Side-chain changes in a nanobody against UPF0102 protein DEFDS_0180

A leucine ends the target chain, offering a binder both a hydrophobic side chain and polar backbone atoms. It belongs to a site of helices, strands and loops on the bacterial UPF0102 protein DEFDS_0180, and the binder here is a nanobody. Nothing is measured in a laboratory: every structure and every outcome comes from computation.

Target sequence: MFNLGKIGENKASKFLQQKGYQIIEKNFKSKFGEIDIIAKKDNLIVFVEVKTRSSKNFGSGFESVDSRKIEKIIKTANYFISVKNLHDNLLRFDVISIDQGKITHIENAFTL

Starting nanobody: QLQLVESGGGLVQAGGSLRLSCTASGRTNSMGWFRQGPGKEREFVALISEDGTGTYYADSVKGRFTISRDNAKNTLYLQMNSLKSEDTAVYYCAAYRYYEERNAIKIYWGKGTRVTVSS

Predicted structure:
């Protein structure tokens, strides 16, 4: 079986590029965790979590990102900002959900 | 422009305690602390959600440092216990503010307060 998560990340990247984003990093890792996609548009840096579903195993409605995962994303994002010296940029945390080919882009999916 | 003023830094012996404060000139969403040690990059220390219910810590300070906030005073705190020489750094207050017109978050930084832990 082909890597469904990698396919989803590729689809999310293409979708973001079509919306005018530049892909800065994929699978950016730190000792705290990993961010699936980091994208930029003008002075906005977007940290993207990609969720790919092959079946409906979740409860009703769109499922939010787990709180422990959010902690890791926040820590990794702040590490990225520090290493890249990006302290004057705007930030956003997004989720791209891919469900049976349907892409849903949730901008500002979690706030700080 | 949102402004942040840190205070409470100083010289402290290893094993001691210190409490940092940061007063914001206006409302904020999440707030946090970062630090920059000699010759090092700025690193994440702790973050607290707007309503104070979510807290996040770097592994190096977990169990020793406690972040809190008083929204009535627009003030962020960092209680630092069991201090080590490795905690020597300039500590920066950070505030995250949501800008509806940009649908984005901007980070504001204080000028920092110096903490020196002597052995």
């Amino acid at each position: 079986m082909f890597n469904l998560g990698k396919i989803g990340e590729n689809k999310a990247s293409k979708f973001l590029q079509q919306k005018g984003y530049q892909i800065i990093e994929k699978n950016f890792k730190s000792k705290f965790g990993e961010i699936d996609i980091i994208a930029k548009k003008d002075n906005l840096i977007v940290f993207v979590e990609v969720k790919t579903r092959s079946s409906k195993n979740f409860g009703s409605g769109f499922e939010s990102v787990d709180s422990r995962k959010i902690e890791k994303i926040i820590k990794t994002a702040n590490y990225f900002i520090s290493v890249k010296n990006l302290h004057d940029n705007l930030l956003r945390f997004d989720v791209i959900s891919i469900d049976q080919g349907k892409i849903t882009h949730i901008e500002n999916a979690f706030t700080l | 422009q949102l402004q942040l003023v840190e205070s409470g830094g100083g010289l402290v012996q290893a094993g001691g305690s210190l409490r940092l404060s940061c007063t914001a000139s206006g409302r904020t969403n999440s707030m946090g602390w970062f630090r920059q040690g000699p010759g090092k990059e700025r690193e994440f220390v702790a973050l607290i959600s707007e309503d104070g219910t979510g807290t996040y810590y770097a592994d190096s300070v977990k169990g020793r440092f406690t972040i809190s906030r008083d929204n009535a005073k627009n003030t962020l705190y960092l209680q630092m216990n069991s201090l080590k020489s490795e905690d020597t750094a300039v500590y920066y207050c950070a505030a995250y503010r949501y800008y509806e017109e940009r649908n984005a978050i901007k980070i504001y930084w204080g000028k920092g307060t110096r903490v020196t832990v002597s052995s």

Numbering runs sequentially along each chain and follows no antibody scheme. Target residues, such as that last leucine, target L112, are always marked as the target's, and all others belong to the nanobody. Each mutant is made from, and compared with, the best design so far, called the parent.

1. What is the predicted binding outcome of N103T? A reduction. In the parent, N103 lies in CDR3, the third binding loop, against target N108. With threonine, the nanobody cannot be placed reliably on the target. Threonine is still polar, but its shorter reach or its branch beside the backbone may fit poorly. The parent stays.

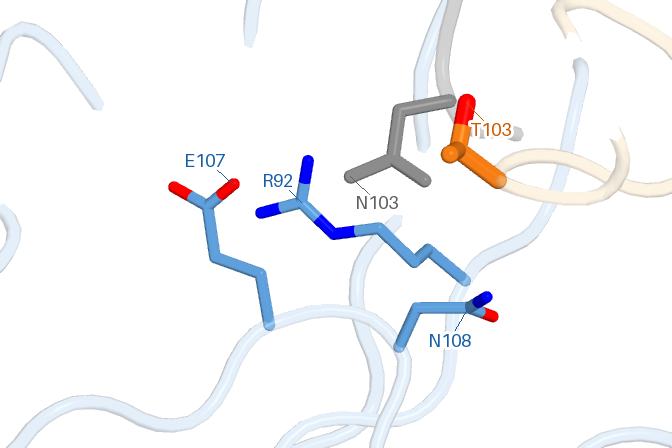
N103T near target R92, E107 and N108, with the old side chain gray, the new one orange and target residues blue. These views use one predicted model apiece and draw its polar contacts as dashes; the description keeps to bonds found in a majority of the models.

2. How is N103V expected to alter the way the nanobody recognises the target? Recognition worsens. Valine has much the same shape as threonine but no hydroxyl, and again no dependable complex emerges. Together, the two mutants suggest that a short, beta-branched residue is a poor substitute for the amide beside target N108. Asparagine is retained.

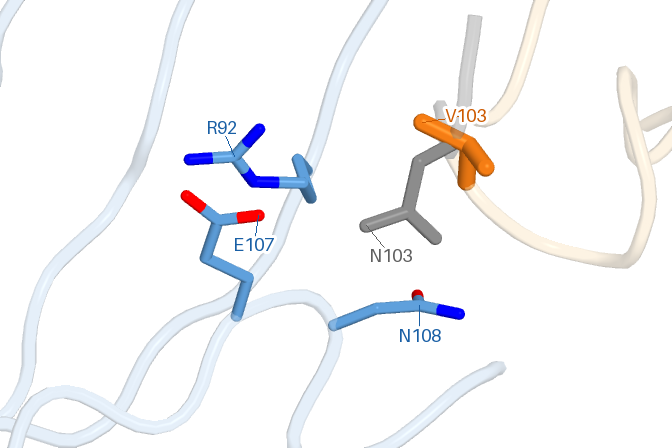
N103V beside target R92, E107 and N108.

3. Is the computed effect of Y98Q on interface affinity enhancing, neutral or detrimental? Neutral. Y98, in CDR3, only grazes target N108, and glutamine makes similarly faint contact with target N108 and T111. In this parent, the ring seems to offer little that an amide cannot. The change is not carried forward.

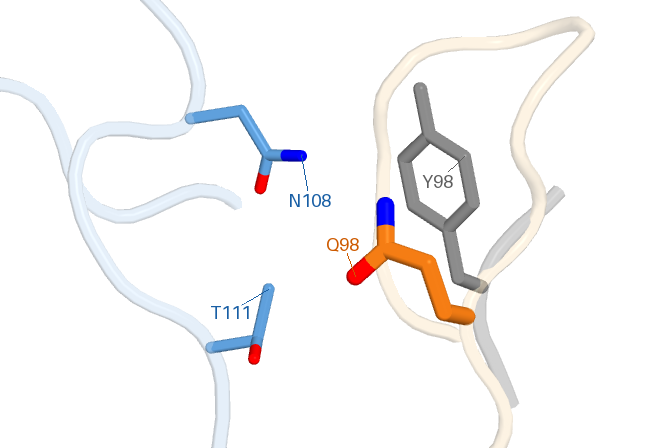
Y98Q with target N108 and T111.

4. What does R102L do to predicted binding? It improves it. Both side chains rest against L90 on a target strand, but leucine plausibly suits that hydrophobic neighbour better than a long, charged arginine does. Elsewhere in CDR3, Y98 gains a hydrogen bond to target N108. This mutant becomes the parent.

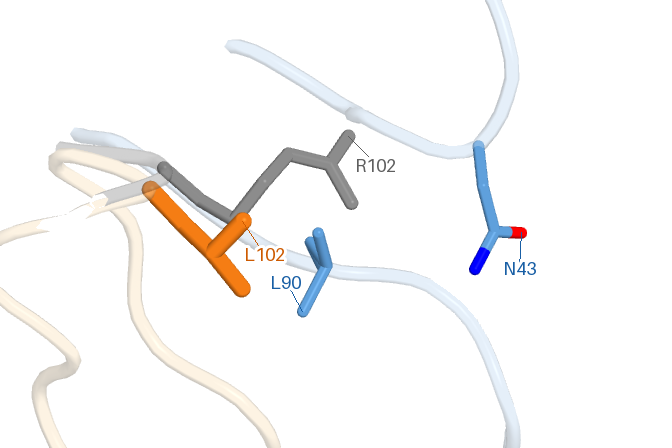
R102L with target N43 and L90.

5. How does Y96H alter modelled recognition? Recognition worsens sharply. Y96, at the start of CDR3, spans two parts of the site, hydrogen-bonding to target N78 on a helix and leaning on target L112. The histidine mutant has no trustworthy placement, perhaps because its smaller, more polar ring cannot fill the same space. Tyrosine stays.

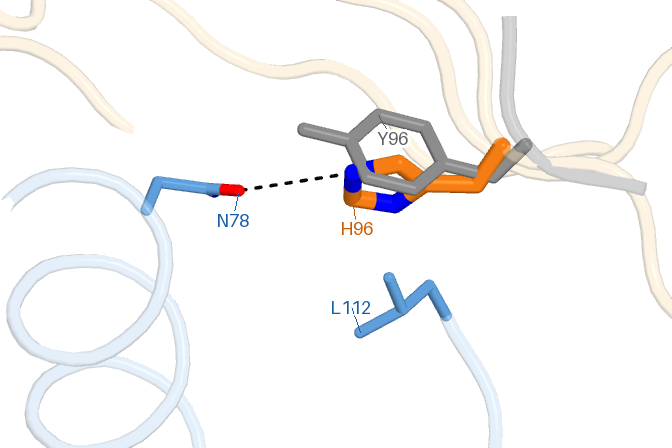
Y96H with target N78 and L112.

6. Is Y56R predicted to be enhancing, neutral or detrimental for affinity? Detrimental. Y56, at the edge of CDR2, lies against E71 on a target helix. Arginine keeps that contact and adds a salt bridge to the same glutamate, while the R42 backbone gains a hydrogen bond to target S82. These gains do not explain the decline, though an exposed salt bridge often barely repays the cost of shedding water. The parent stands.

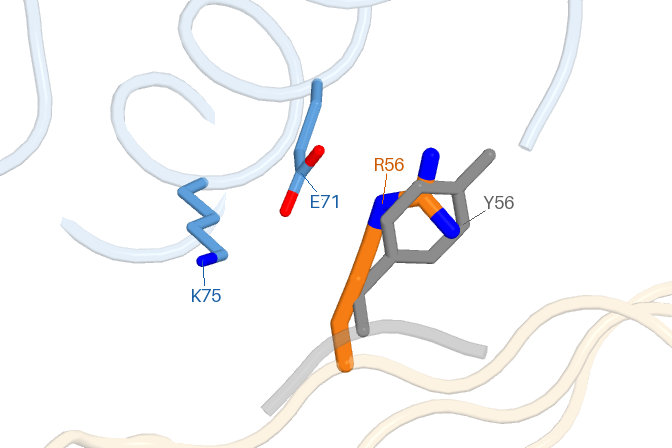
Y56R with target E71 and K75.

7. What is the expected binding outcome of A104I? A large reduction. A104, in CDR3, sets its lone methyl group against target L90, whereas isoleucine leaves the binding arrangement unresolved. A reasonable inference is that there is little room for a larger residue so near the target strand. Alanine is kept.

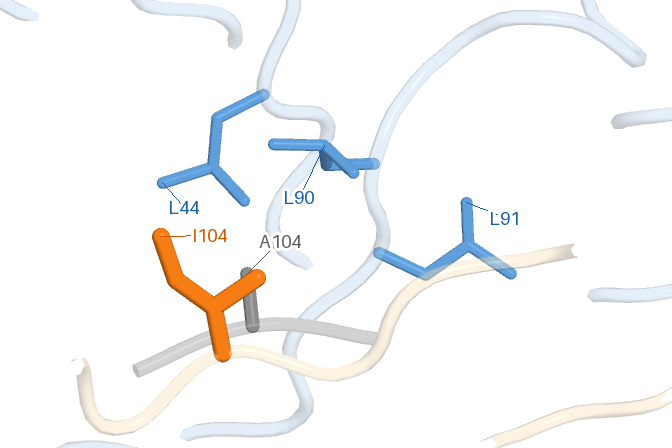
A104I with target L44, L90 and L91.

8. How does Y98L+N103R alter predicted recognition? It becomes much worse. In the parent, Y98 hydrogen-bonds to target N108, N103 hydrogen-bonds to target E107, and both lie against target N108. The mutant gives no reliable complex. Leucine has no polar group and arginine is much longer than asparagine, so either could disturb the fit to this target loop, but their effects cannot be separated. Neither is kept.

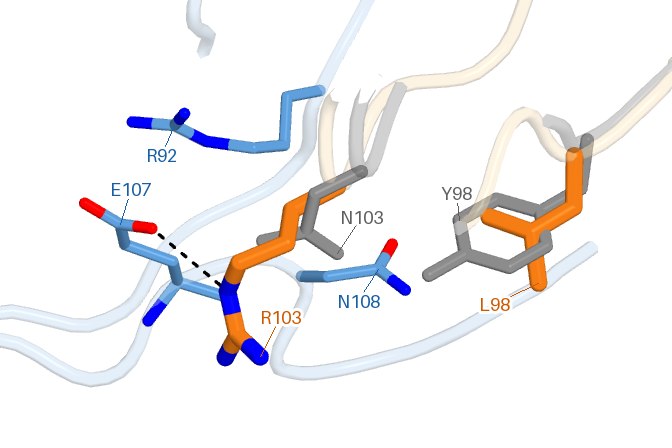
Y98L+N103R with target R92, E107 and N108.

9. How should A104F be classed for modelled affinity: enhancing, neutral or detrimental? Strongly detrimental. A large ring replaces the methyl group touching target L90, and the nanobody's position becomes uncertain. Phenylalanine and isoleucine are both hydrophobic but differ in shape, which points to bulk as their shared problem. The parent is unchanged.

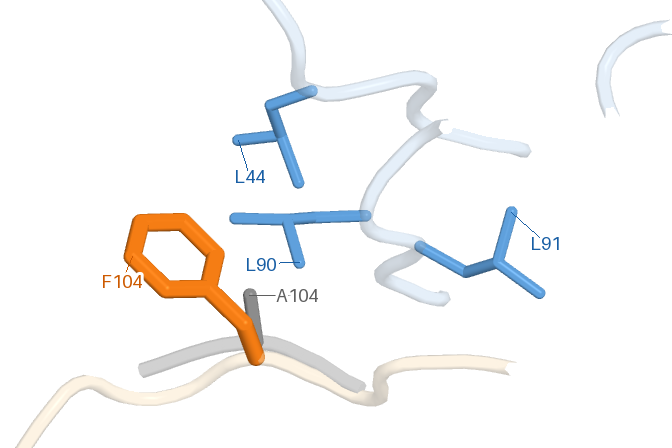
A104F beside target L44, L90 and L91.

10. What is the computed binding outcome of Y98I? A steep reduction. The parent's tyrosine touches and hydrogen-bonds to target N108, while the isoleucine complex is too uncertain to read. Since glutamine is tolerated in an earlier parent, the position may prefer a longer side chain with a polar tip to a branched hydrocarbon. Y98 remains.

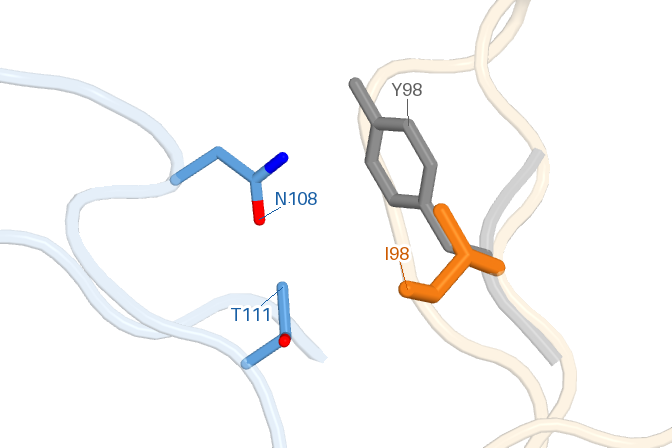
Y98I with target N108 and T111.

11. How is I107P predicted to affect recognition? Recognition improves greatly. Near the end of CDR3, isoleucine contacts target I81 and L91, whereas proline meets D88 and N89 in a target loop. L47 now reaches target L112 and Y56 reaches target I74, although the hydrogen bonds from Y96 to target N78 and from Y98 to target N108 disappear. Proline restricts the backbone and may hold CDR3 in a shape that seats the whole nanobody better. This mutant is the new parent.

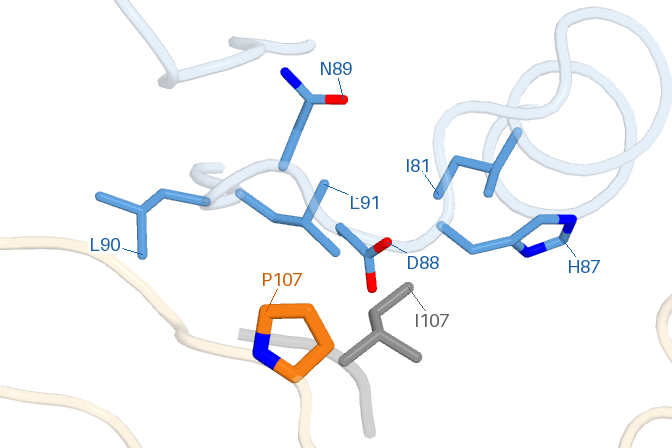
I107P with target I81, H87, D88, N89, L90 and L91.

12. Is the expected effect of A104P+I105L on affinity enhancing, neutral or detrimental? Severely detrimental. In the parent, A104 touches target L90, while I105 forms a backbone-to-backbone hydrogen bond with target L91 and nestles among target L91, F93 and T111. The mutant cannot be positioned with confidence. Proline may distort this strand-like pairing, or leucine may fit less well than isoleucine, but neither change is tested alone. Both are dropped.

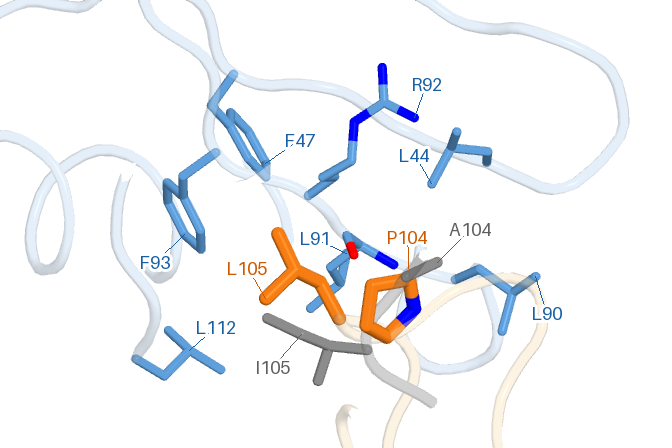
A104P+I105L laid onto the parent's pose, with target L44, F47, L90, L91, R92, F93 and L112.

13. What does S30A+P107V do to modelled binding? It reduces it greatly. In CDR1, alanine touches target L112 just as serine does. Valine at 107 leaves target D88 and N89 for target L91. Y96 regains its hydrogen bond to target N78, but L47 loses target L112 and I105 loses target T111. The resemblance to the I107 arrangement suggests that losing proline matters, although a cost from S30A cannot be excluded. The parent stays.

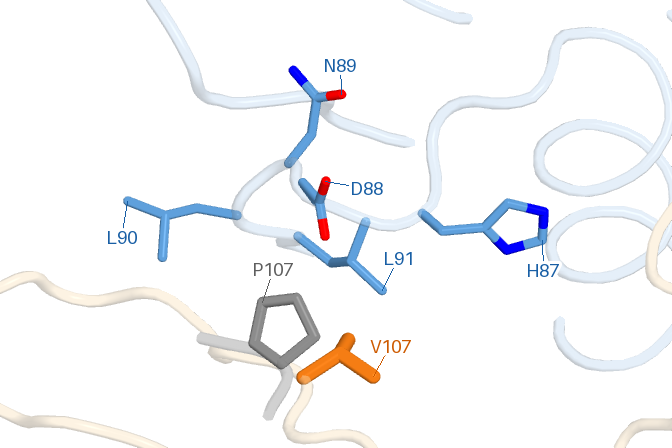
P107V with target H87, D88, N89, L90 and L91.

14. How does L102W alter computed recognition of the target? Recognition worsens. Tryptophan lies against target L90 as leucine does, so the contacts alone give no reason. With arginine also ranking below leucine, a medium-sized aliphatic side chain seems the better match here. Leucine is retained.

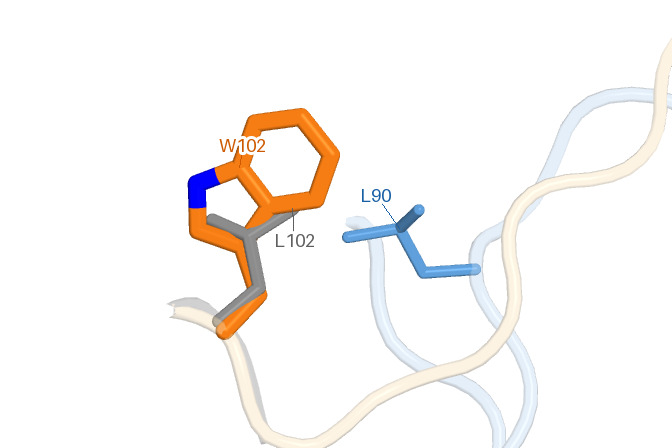
L102W with target L90.

15. Is G54I+Y99L enhancing, neutral or detrimental for predicted affinity? Enhancing. Neither position 54 in CDR2 nor position 99 in CDR3 makes a consistent target contact before or after, and the only shift elsewhere is that Y96 loses a contact with target L91. The contacts leave the gain unexplained. An effect on loop shape is possible, and both changes pass together into the parent.

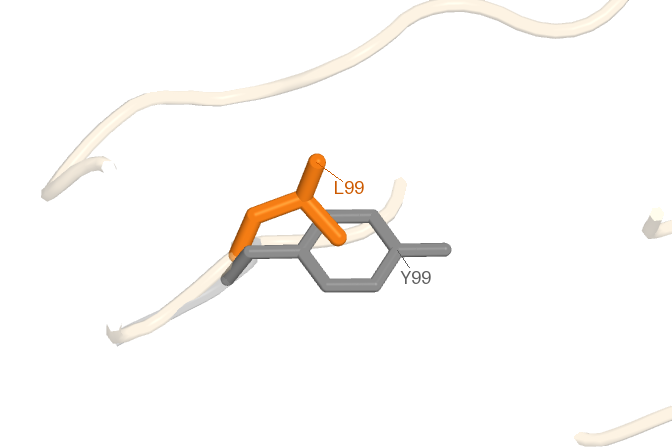
Y99L, with no target residue near enough to be drawn.

16. What is the predicted binding outcome of Y56I? No meaningful shift. Tyrosine lies along the target helix at E71 and I74, and isoleucine keeps both contacts while adding target K75. Set beside the arginine result, this suggests that an uncharged packing surface matters more than an aromatic ring. The parent keeps Y56.

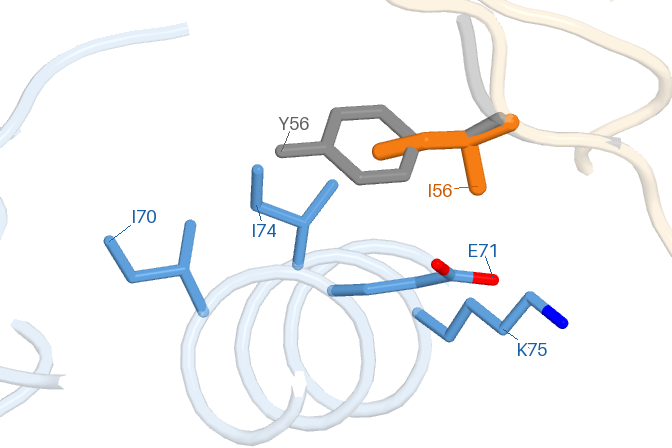
Y56I with target I70, E71, I74 and K75.

17. How is Y96W expected to alter recognition? It becomes far worse. Tryptophan still touches target L112, but the surrounding interface shifts. Y56 gains contact with target K75 and D59 forms a salt bridge with target K31, while L47 loses target L112 and the Y57 backbone loses its hydrogen bond to target K75. Given the histidine result, tyrosine's particular size and shape appear important. The change is not kept.

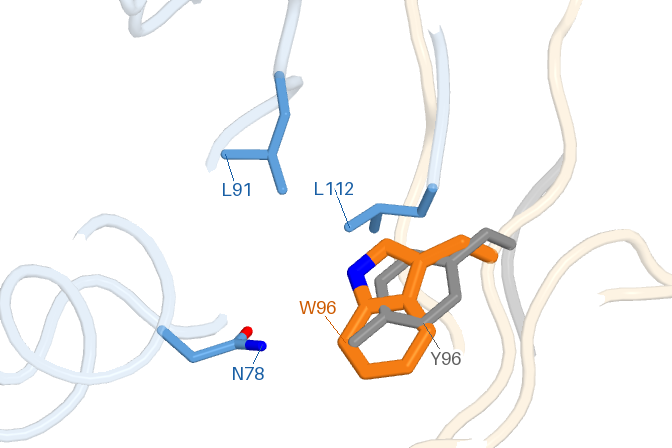
Y96W with target N78, L91 and L112.

The best design overall carries G54I+Y99L+R102L+I107P. It ranks far above the starting nanobody, and its interface is predicted with confidence.

Final nanobody: QLQLVESGGGLVQAGGSLRLSCTASGRTNSMGWFRQGPGKEREFVALISEDGTITYYADSVKGRFTISRDNAKNTLYLQMNSLKSEDTAVYYCAAYRYLEELNAIKPYWGKGTRVTVSS

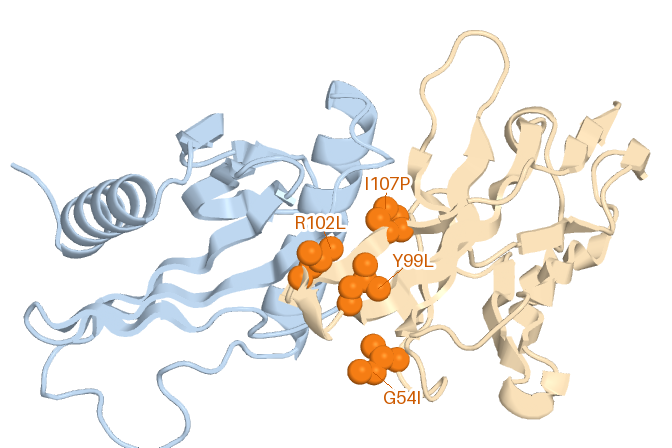
The whole final complex, with the target pale blue, the nanobody pale orange and side chains that differ from the start as orange spheres.

The predictions favor a binder that lays CDR3 along the target strand containing L90 and L91. Leucine at 102 and a small alanine at 104 meet target L90, as does K106. I105 pairs its backbone with target L91 and reaches target F93 and T111. Proline at 107, against target D88 and N89, gives the largest predicted gain.

Around that core, they favor tyrosine at 96 against target L112, a polar-tipped residue at 98 near target N108, and asparagine at 103, which hydrogen-bonds to target E107. Position 56 accepts tyrosine or isoleucine against the target helix, and I54 and L99 are supported only as a pair. The final model also places F34 and F44 on target N78, L47 on target L112, W109 on target H87 and D59 in a salt bridge with target K75, though no mutant tests these positions.

The predictions argue against bulk at 104, short branched residues at 103, isoleucine at 98, histidine or tryptophan at 96, arginine or tryptophan at 102, and arginine at 56. On this target, side-chain fit and loop shape appear to count for more than an added hydrogen bond or salt bridge.